The starting design is a 63-residue helical minibinder set against molybdopterin-guanine dinucleotide biosynthesis protein A from Microlunatus.

Target sequence: MPGTWVVVLAGGASRRFGSDKLAADLDGRTLLDATLSSVPDGLPVVVVGPERPVGRSVDFVREDPPGGGPAAGLVTGLRAALDAGAEQVTTLPGDAPGAGGGTGLLLAALADHDLAVAVGDDGQVFPLQLACTRGGAARFLAAAGDGAGLSPRRLLAPLDPVRVEVGPSALRDVDRPEDLGAVRDQWTA

Starting binder sequence: MFSKKERRYLIGMSYFLEMVRSGNPDSLKQGRELFAKVSRRDSGREFLAALEEIYRAIEEARR

Folding the sequences together gives this model.
Amino acid sequence: MPGTWVVVLAGGASRRFGSDKLAADLDGRTLLDATLSSVPDGLPVVVVGPERPVGRSVDFVREDPPGGGPAAGLVTGLRAALDAGAEQVTTLPGDAPGAGGGTGLLLAALADHDLAVAVGDDGQVFPLQLACTRGGAARFLAAAGDGAGLSPRRLLAPLDPVRVEVGPSALRDVDRPEDLGAVRDQWTA
Amino acid sequence: MFSKKERRYLIGMSYFLEMVRSGNPDSLKQGRELFAKVSRRDSGREFLAALEEIYRAIEEARR
């Protein structure tokens, strides 16, 4: 899969559970590490968030300013991947071990589109599960600036991403609807 | 050899294969639909052969 980079968003709101959700044990692994293990071994990965032990080689980057929210995380990860020479980039939330099941469909959509966004079988949009060409990423970055405090939904809407249905497995990633709701509140009305 | 469009389809299908191998059968319906859509395009024989090989591997991994 030449030129393909994966960005994993591991910053932000998961900490409101009273413990770091991305560090939570899931079948003997952290939630973040379970998400990372779903990514094919040969693909380079950028993790946007605090450094922590993980079971594979990744590049950690931090959004600037820290705590800028999910749009800033997307900007930071996309810039890092493009600077490394990515031809296409796909993104995943760091608490989404099953969401990766839709990534192949998102990447395939780039044959005809420069930007793709995951939707569930019920039409819910998951704005942190994207795929983009180099050109699609450039369009997103031009609209977003540093992304701090911005809504991914509001940034994506005028860019007209193709909506790609990812099976129900993308919806299994969240132990609490409130966490998915926080991402959805930034995307869905 | 492959056009940029063809390479992106192969990348997507290869990623999907790796996800199926990781025990994610819930995406198989969407992957079959993608394969059917792409197979009906007027594409080169080498591309279609590569695509069919990936699809065969997907079906085998599902079992």
């Amino acid at each position: 899969m030449p030129g393909t980079w994966v960005v994993v968003l591991a910053g932000g709101a998961s900490r409101r559970f009273g413990s770091d959700k991305l560090a939570a044990d899931l079948d003997g692994r952290t939630l973040l590490d379970a998400t990372l293990s779903s990514v094919p071994d040969g693909l380079p990965v950028v993790v946007v968030g605090p450094e922590r032990p993980v079971g594979r080689s990744v590049d950690f980057v931090r959004e600037d300013p820290p705590g800028g929210g999910p749009a800033a995380g997307l900007v930071t990860g996309l810039r890092a991947a493009l600077d490394a020479g990515a031809e296409q980039v796909t993104t995943l939330p760091g608490d989404a071990p099953g969401a990766g099941g839709g990534t192949g469909l998102l990447l395939a959509a780039l044959a005809d589109h420069d930007l793709a966004v995951a939707v569930g079988d019920d039409g819910q949009v998951f704005p942190l599960q994207l795929a983009c060409t180099r050109g699609g990423a450039a369009r997103f970055l031009a609209a977003a600036g540093d992304g701090a405090g911005l809504s991914p939904r509001r940034l994506l809407a005028p860019l007209d991403p193709v909506r790609v249905e990812v099976g129900p497995s993308a919806l299994r990633d969240v132990d609490r609807p409130e966490d998915l709701g926080a991402v959805r509140d930034q995307w869905t009305a | 050899m492959f056009s940029k469009k063809e390479r992106r389809y192969l990348i997507g299908m290869s990623y999907f294969l790796e996800m199926v191998r990781s025990g994610n059968p819930d995406s198989l319906k969407q992957g079959r639909e993608l394969f059917a859509k792409v197979s009906r395009r007027d594409s080169g024989r080498e591309f279609l052969a590569a695509l069919e090989e990936i699809y065969r591997a997907i079906e085998e991994a599902r079992r």

All structures and binding effects here come from computer modelling, not from measurement.

The binder's first helix lies along the target helix running from G100 to D112. At one end, binder K5, R8 and Y9 gather around target A111 and D112. Further along, binder I11, S14, Y15 and E18 cover a largely nonpolar patch that includes target M1, P40, L43 and L107, while binder M19 meets target G100 and G101. The second helix adds contacts through S27, Q30 and L34, and binder R41 reaches from a loop to pair with target D112.

What does Y15L + M19Y, in the binder's first helix, do to the starting design?

Result: The pair is predicted to be strongly deleterious. Binder Y15 originally lies against target M1, P40, L43, T103, G104 and L107, and binder M19 against target G100 and G101. The mutations remove a ring from the first site and add one at the second. The design cannot be placed reliably on the target, and this comparison cannot divide the blame.

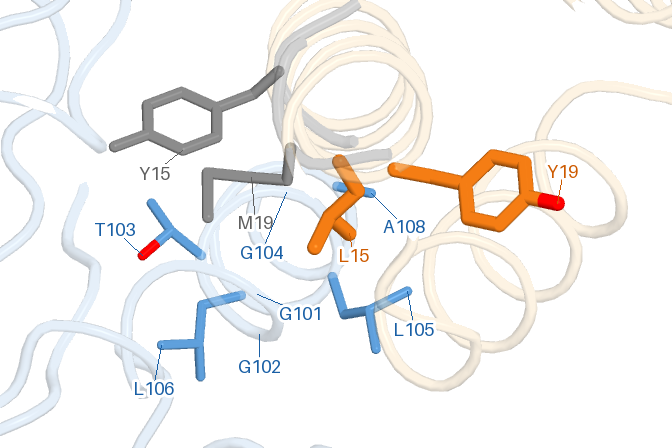
Y15L + M19Y is overlaid on the earlier pose near target G101, G104 and L105, with old side chains gray, new ones orange and target residues blue. These views use one predicted model apiece and draw its polar contacts as dashes; a bond that most other predictions lack is treated as absent in the text.

What if Y15L is paired with a second-helix mutation, as Y15L + D26E?

Result: This design underperforms the start in silico by a wide margin. Binder D26 only grazes target G167 and P168, and glutamate keeps its charge while adding length. Losing the well-packed tyrosine seems the likelier cause, but there is no dependable structure to check this against.

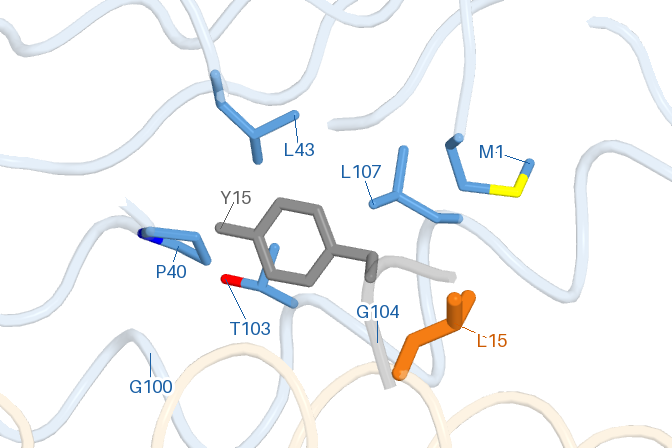
Y15L is shown among target M1, P40, L43, G104 and L107.

How does I11F, which puts an aromatic ring in the first helix, fare?

Result: It is predicted to be highly deleterious relative to the start. Binder I11 rests against target M1 and L107, whereas the phenylalanine design finds no convincing placement. Both side chains are hydrophobic, so the ring's size or shape is probably at fault.

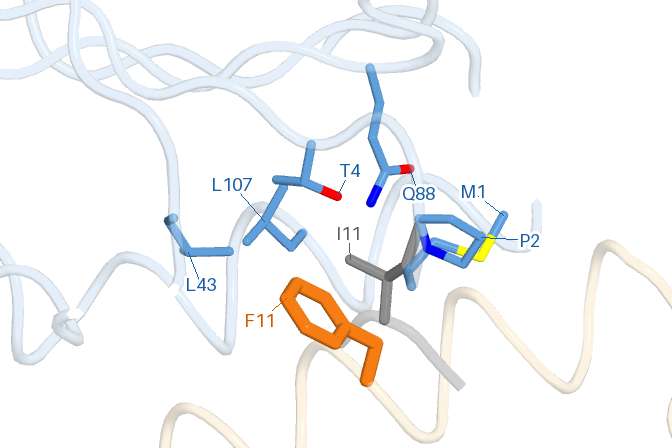
I11F is shown with target M1, T4, L43 and L107.

What does M19Y do by itself?

Result: It greatly underperforms the start in silico, and its position on the target becomes uncertain. Binder M19 lies over target G100 and G101, where the lack of side chains exposes the backbone. A flexible methionine can plausibly settle on that surface in a way that a rigid ring cannot.

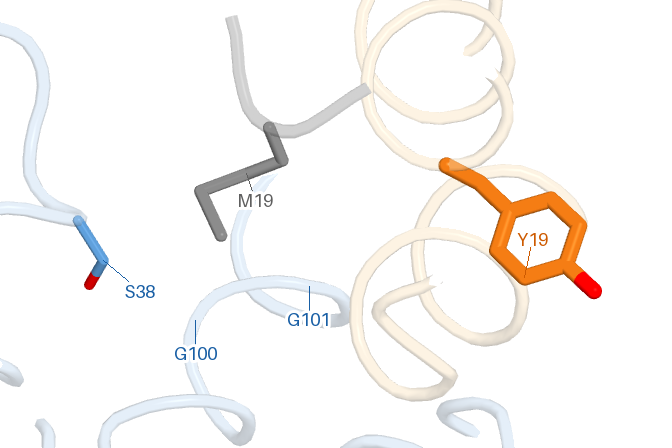
M19Y is superimposed on the earlier pose beside target S38, G100 and G101.

How does K5R + I11F compare with the start?

Result: The combination is predicted to be strongly deleterious. Binder R5 keeps the lysine's contact with target A111 and its salt bridge to D112, and now packs against D112 too. Binder F11 adds target T4 and L43 to the isoleucine's partners, M1 and L107. Hydrogen bonds appear from binder R8 to target Q88 and from binder D26 to target S169, while binder Y15 loses target M1. The ring may disturb Y15, but the contacts, mostly gains, do not explain so large a drop.

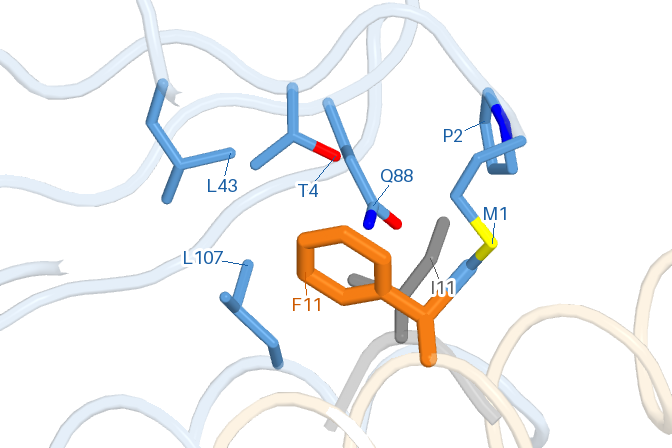
The I11F mutation of this pair is drawn near target M1, T4, L43 and L107.

What happens with two new rings at once, I11F + M19Y?

Result: The design underperforms the start severely in silico. It replaces the binder's isoleucine at target M1 and L107 and its methionine at target G100 and G101, and no trustworthy complex emerges. Each mutation is unfavorable alone, and neither rescues the other.

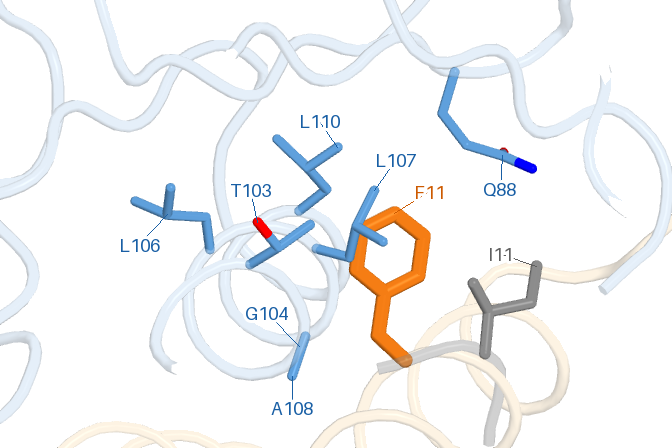
I11F is laid onto the earlier pose near target Q88, G104, L107 and L110.

And I11L, which exchanges one isomer for another?

Result: This too is predicted to be strongly deleterious against the start, with no clear binding arrangement. Leucine matches isoleucine in size but branches one carbon further from the backbone. Together with I11F, this suggests that the site by target M1 and L107 favors isoleucine's particular shape.

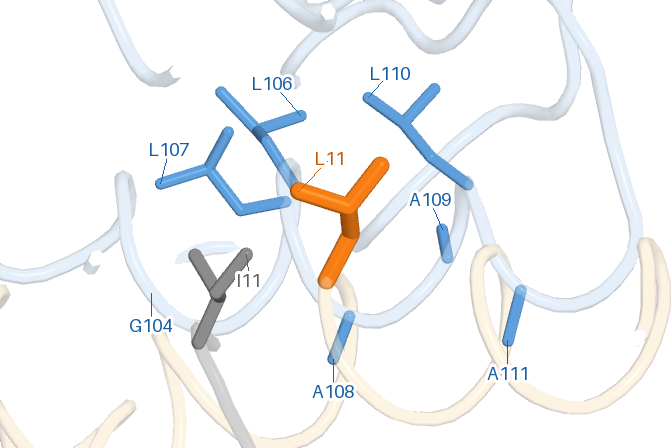
I11L is overlaid on the earlier pose beside target G104, L107, A108 and A111.

What comes of K5R + L51V, which alters the first and third helices?

Result: It outperforms the start in silico and becomes the best design so far, so both mutations carry forward. Like the lysine, binder R5 touches target A111 and forms a salt bridge with D112. Binder position 51 has no lasting contact with the target as either leucine or valine. Elsewhere, binder D26 packs against and hydrogen-bonds to target S169, binder S27 bonds to the backbone of target G167, and binder I11 loses target L107. A subtle reseating of the helices may explain the gain, but neither mutation can be credited alone.

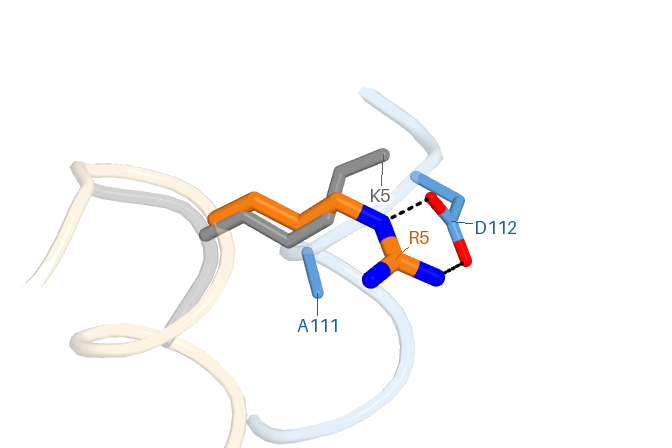
K5R is shown next to target A111 and D112.

On this new background, what is the effect of F16I in the first helix?

Result: F16I is predicted to be beneficial and joins K5R + L51V in the best design so far. Binder F16 leans on target L105, whereas I16 sits against target G104. Binder I11 regains target L107, and binder Q30 trades its contacts with target E165 for a hydrogen bond to the backbone of target G101. The bond from binder S27 to target G167 disappears. The smaller side chain may let the binder nestle closer to the glycine-rich target helix.

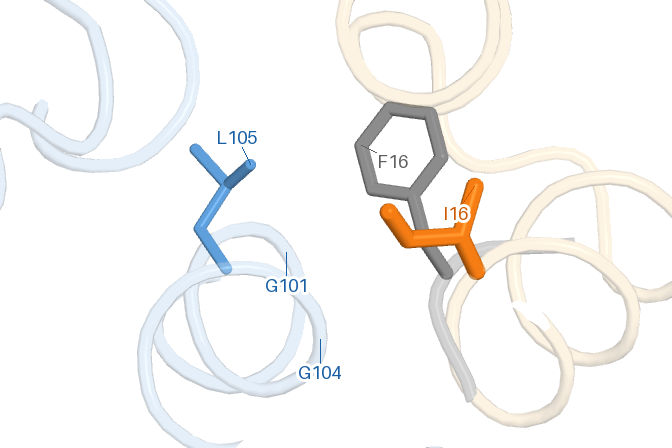
F16I is shown with target G101, G104 and L105.

With those mutations in place, how does M19Y behave?

Result: It underperforms the best design so far in silico, and heavily. Here binder M19 touches target G100, and the tyrosine design again has no reliable placement. The same outcome on two backgrounds supports the idea that this ring suits the site poorly.

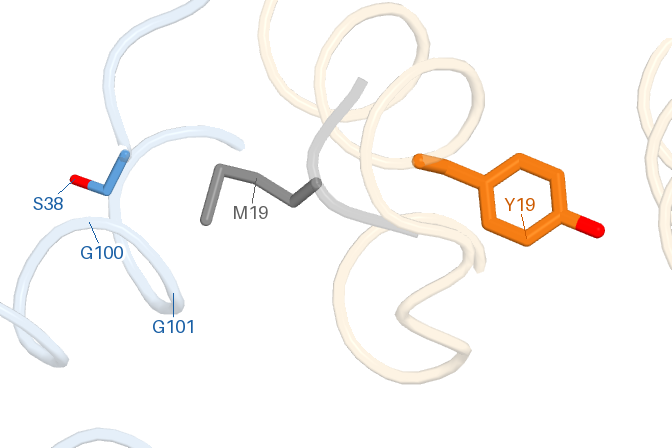
M19Y is laid over the earlier pose near target S38, G100 and G101.

What about Y15L as the only change to the best design so far?

Result: It is predicted to be deleterious. Binder L15 keeps target M1, P40, L43 and G104 but no longer reaches T103 or L107, suggesting that leucine is too small to span the patch. Binder I11, E18 and R41 also lose target L107, P40 and D112, respectively. New contacts from binder R8 to target Q88 and from binder M19 to target G101 apparently do not compensate.

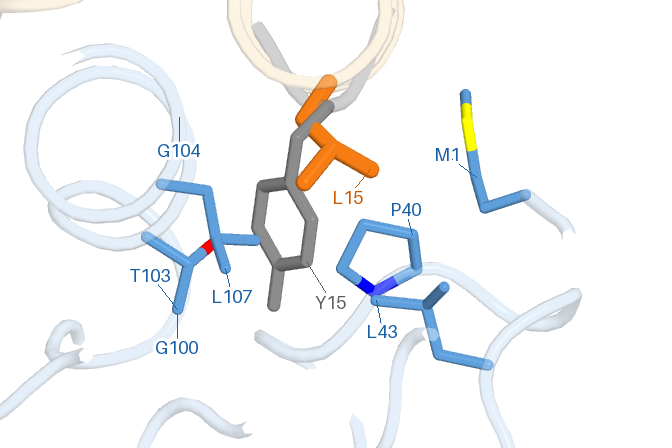
Y15L is drawn amid target M1, P40, L43, T103 and L107.

Does M19Y + S22K, toward the end of the first helix, help or hurt?

Result: In silico, it underperforms the best design so far by a large margin, leaving the complex unresolved. Binder S22 has no consistent target partner, while binder M19 covers target G100. M19Y alone suffices for such a drop, so little can be inferred about the lysine.

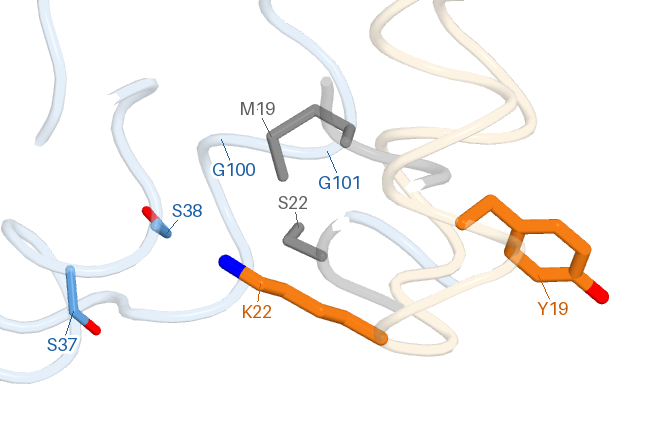
M19Y + S22K is superimposed on the earlier pose by target S37, S38, G100 and G101.

How does I11F + M19Y fare when made in the best design so far?

Result: A strongly deleterious effect is predicted, as it is for this pair in the starting design. The binder's packing at target M1, L107 and G100 gives way to no credible arrangement. The retained mutations do not seem to make room for these rings.

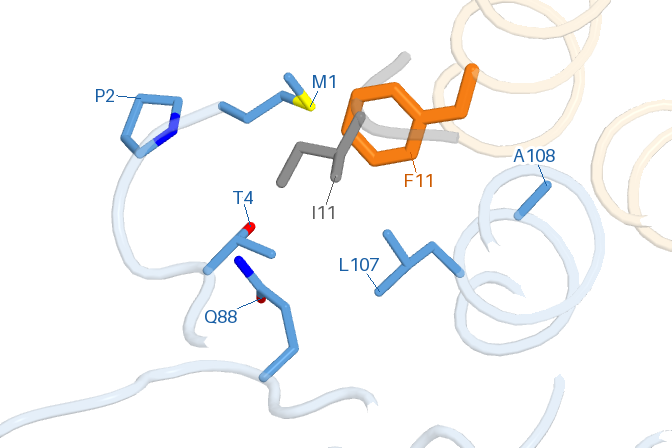
I11F is overlaid on the earlier pose near target M1, T4, Q88 and L107.

What follows from R5Y + I16W, at two positions already mutated?

Result: This design greatly underperforms the best design so far in silico. Tyrosine lacks the charge that binder R5 offers target D112, and tryptophan adds considerable bulk where binder I16 meets target G104. Either could be responsible, and the modelled complex is too uncertain to show the new contacts.

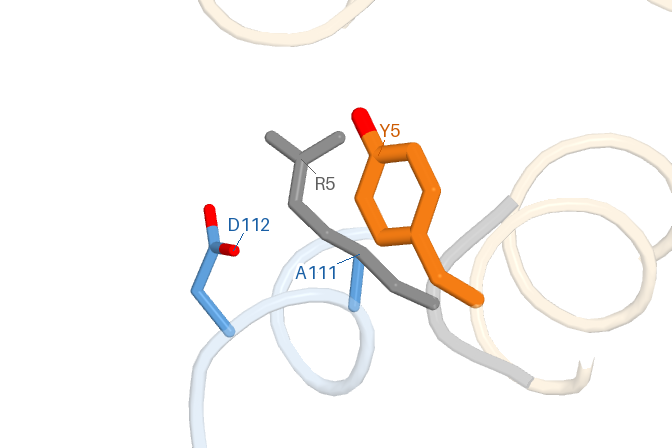
R5Y is shown beside target A111 and D112.

What about R5K + S14L, which restores the lysine and puts a nonpolar side chain midway along the first helix?

Result: Against the best design so far, the pair is predicted to be highly deleterious, with no settled placement. Binder R5 engages target A111 and D112, as lysine also does in the start. Suspicion therefore falls on leucine crowding the spot where binder S14 touches target M1, although S14L is not tested alone.

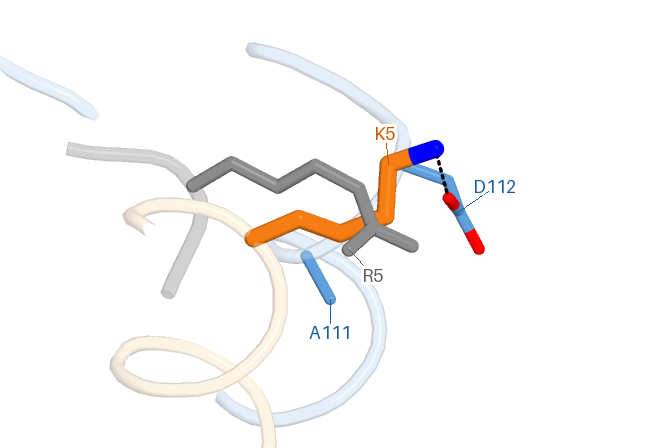
R5K is drawn with target A111 and D112.

What does S22K do on its own?

Result: It underperforms the best design so far in silico. Unlike the serine, binder K22 reaches the target, forming a salt bridge with D41. Binder E18 gains a hydrogen bond to the backbone of target D41 but also comes near its negative charge. Binder R8 trades target T133 for a bond to Q88, and binder I11 and S14 lose target L107 and M1, respectively. Repulsion and lost packing plausibly outweigh the new bridge.

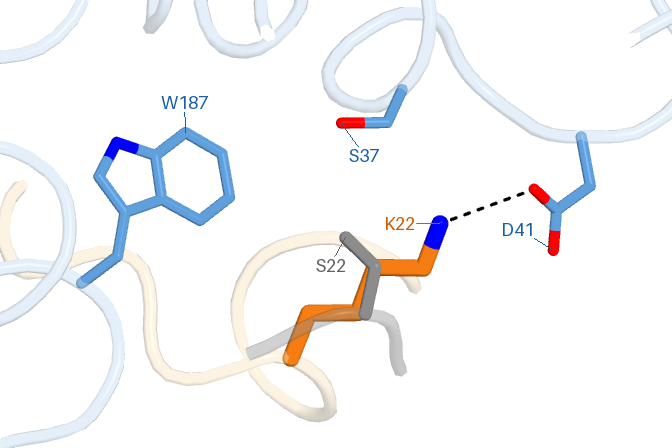
S22K is shown near target S37, D41 and W187.

What does R7E, a charge reversal in the first helix, change?

Result: It is predicted to be neutral relative to the best design so far and is not carried forward. Neither arginine nor glutamate at binder position 7 keeps in touch with the target, which probably explains why the charge matters little.

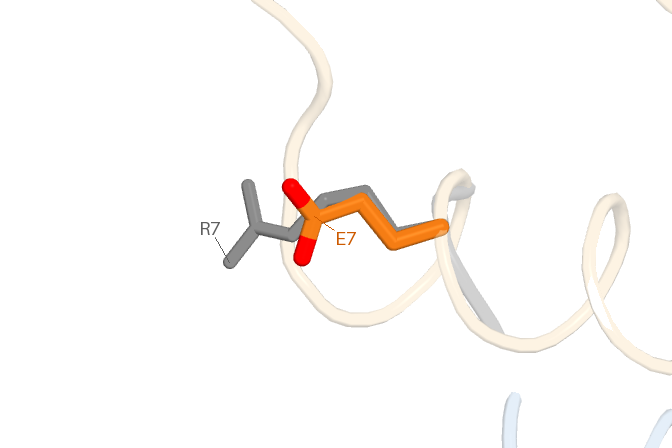
R7E is shown with no target residue close enough to draw.

The best design overall carries K5R + F16I + L51V. It far outperforms the start in silico, and its interface is modelled with confidence.

Final binder sequence: MFSKRERRYLIGMSYILEMVRSGNPDSLKQGRELFAKVSRRDSGREFLAAVEEIYRAIEEARR

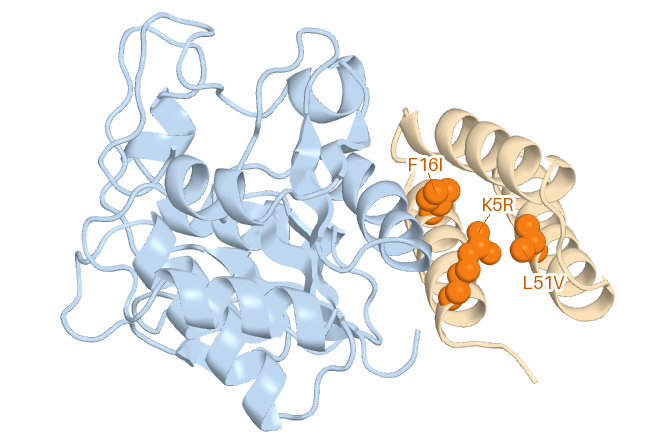
The final complex is shown with the target pale blue, the binder pale orange and the side chains that differ from the start as orange spheres.

For this target, the predictions favor a first helix whose nonpolar side chains fit closely: isoleucine at binder position 11 against target M1 and L107, tyrosine at 15 spanning the patch from target P40 to L107, isoleucine at 16 against target G104, and methionine at 19 over target G100. Keeping the small serine at 14 also looks prudent.

Around that core, the favored design offers positive charge to target D112 through binder R5 and R41, and packs binder R8 and Y9 against target A111. On its second helix, D26 and Q30 hydrogen-bond to target S169 and G101, and L34 rests on target L105 and A108. Binder R5 and V51 are supported only as a pair.

The predictions disfavor phenylalanine or leucine at binder position 11, leucine at 15, tyrosine at 19 and lysine at 22. Here an extra ring or salt bridge is no guarantee of better predicted binding, and preserving the fit along the target's glycine-rich helix and the neighboring nonpolar patch appears to matter more.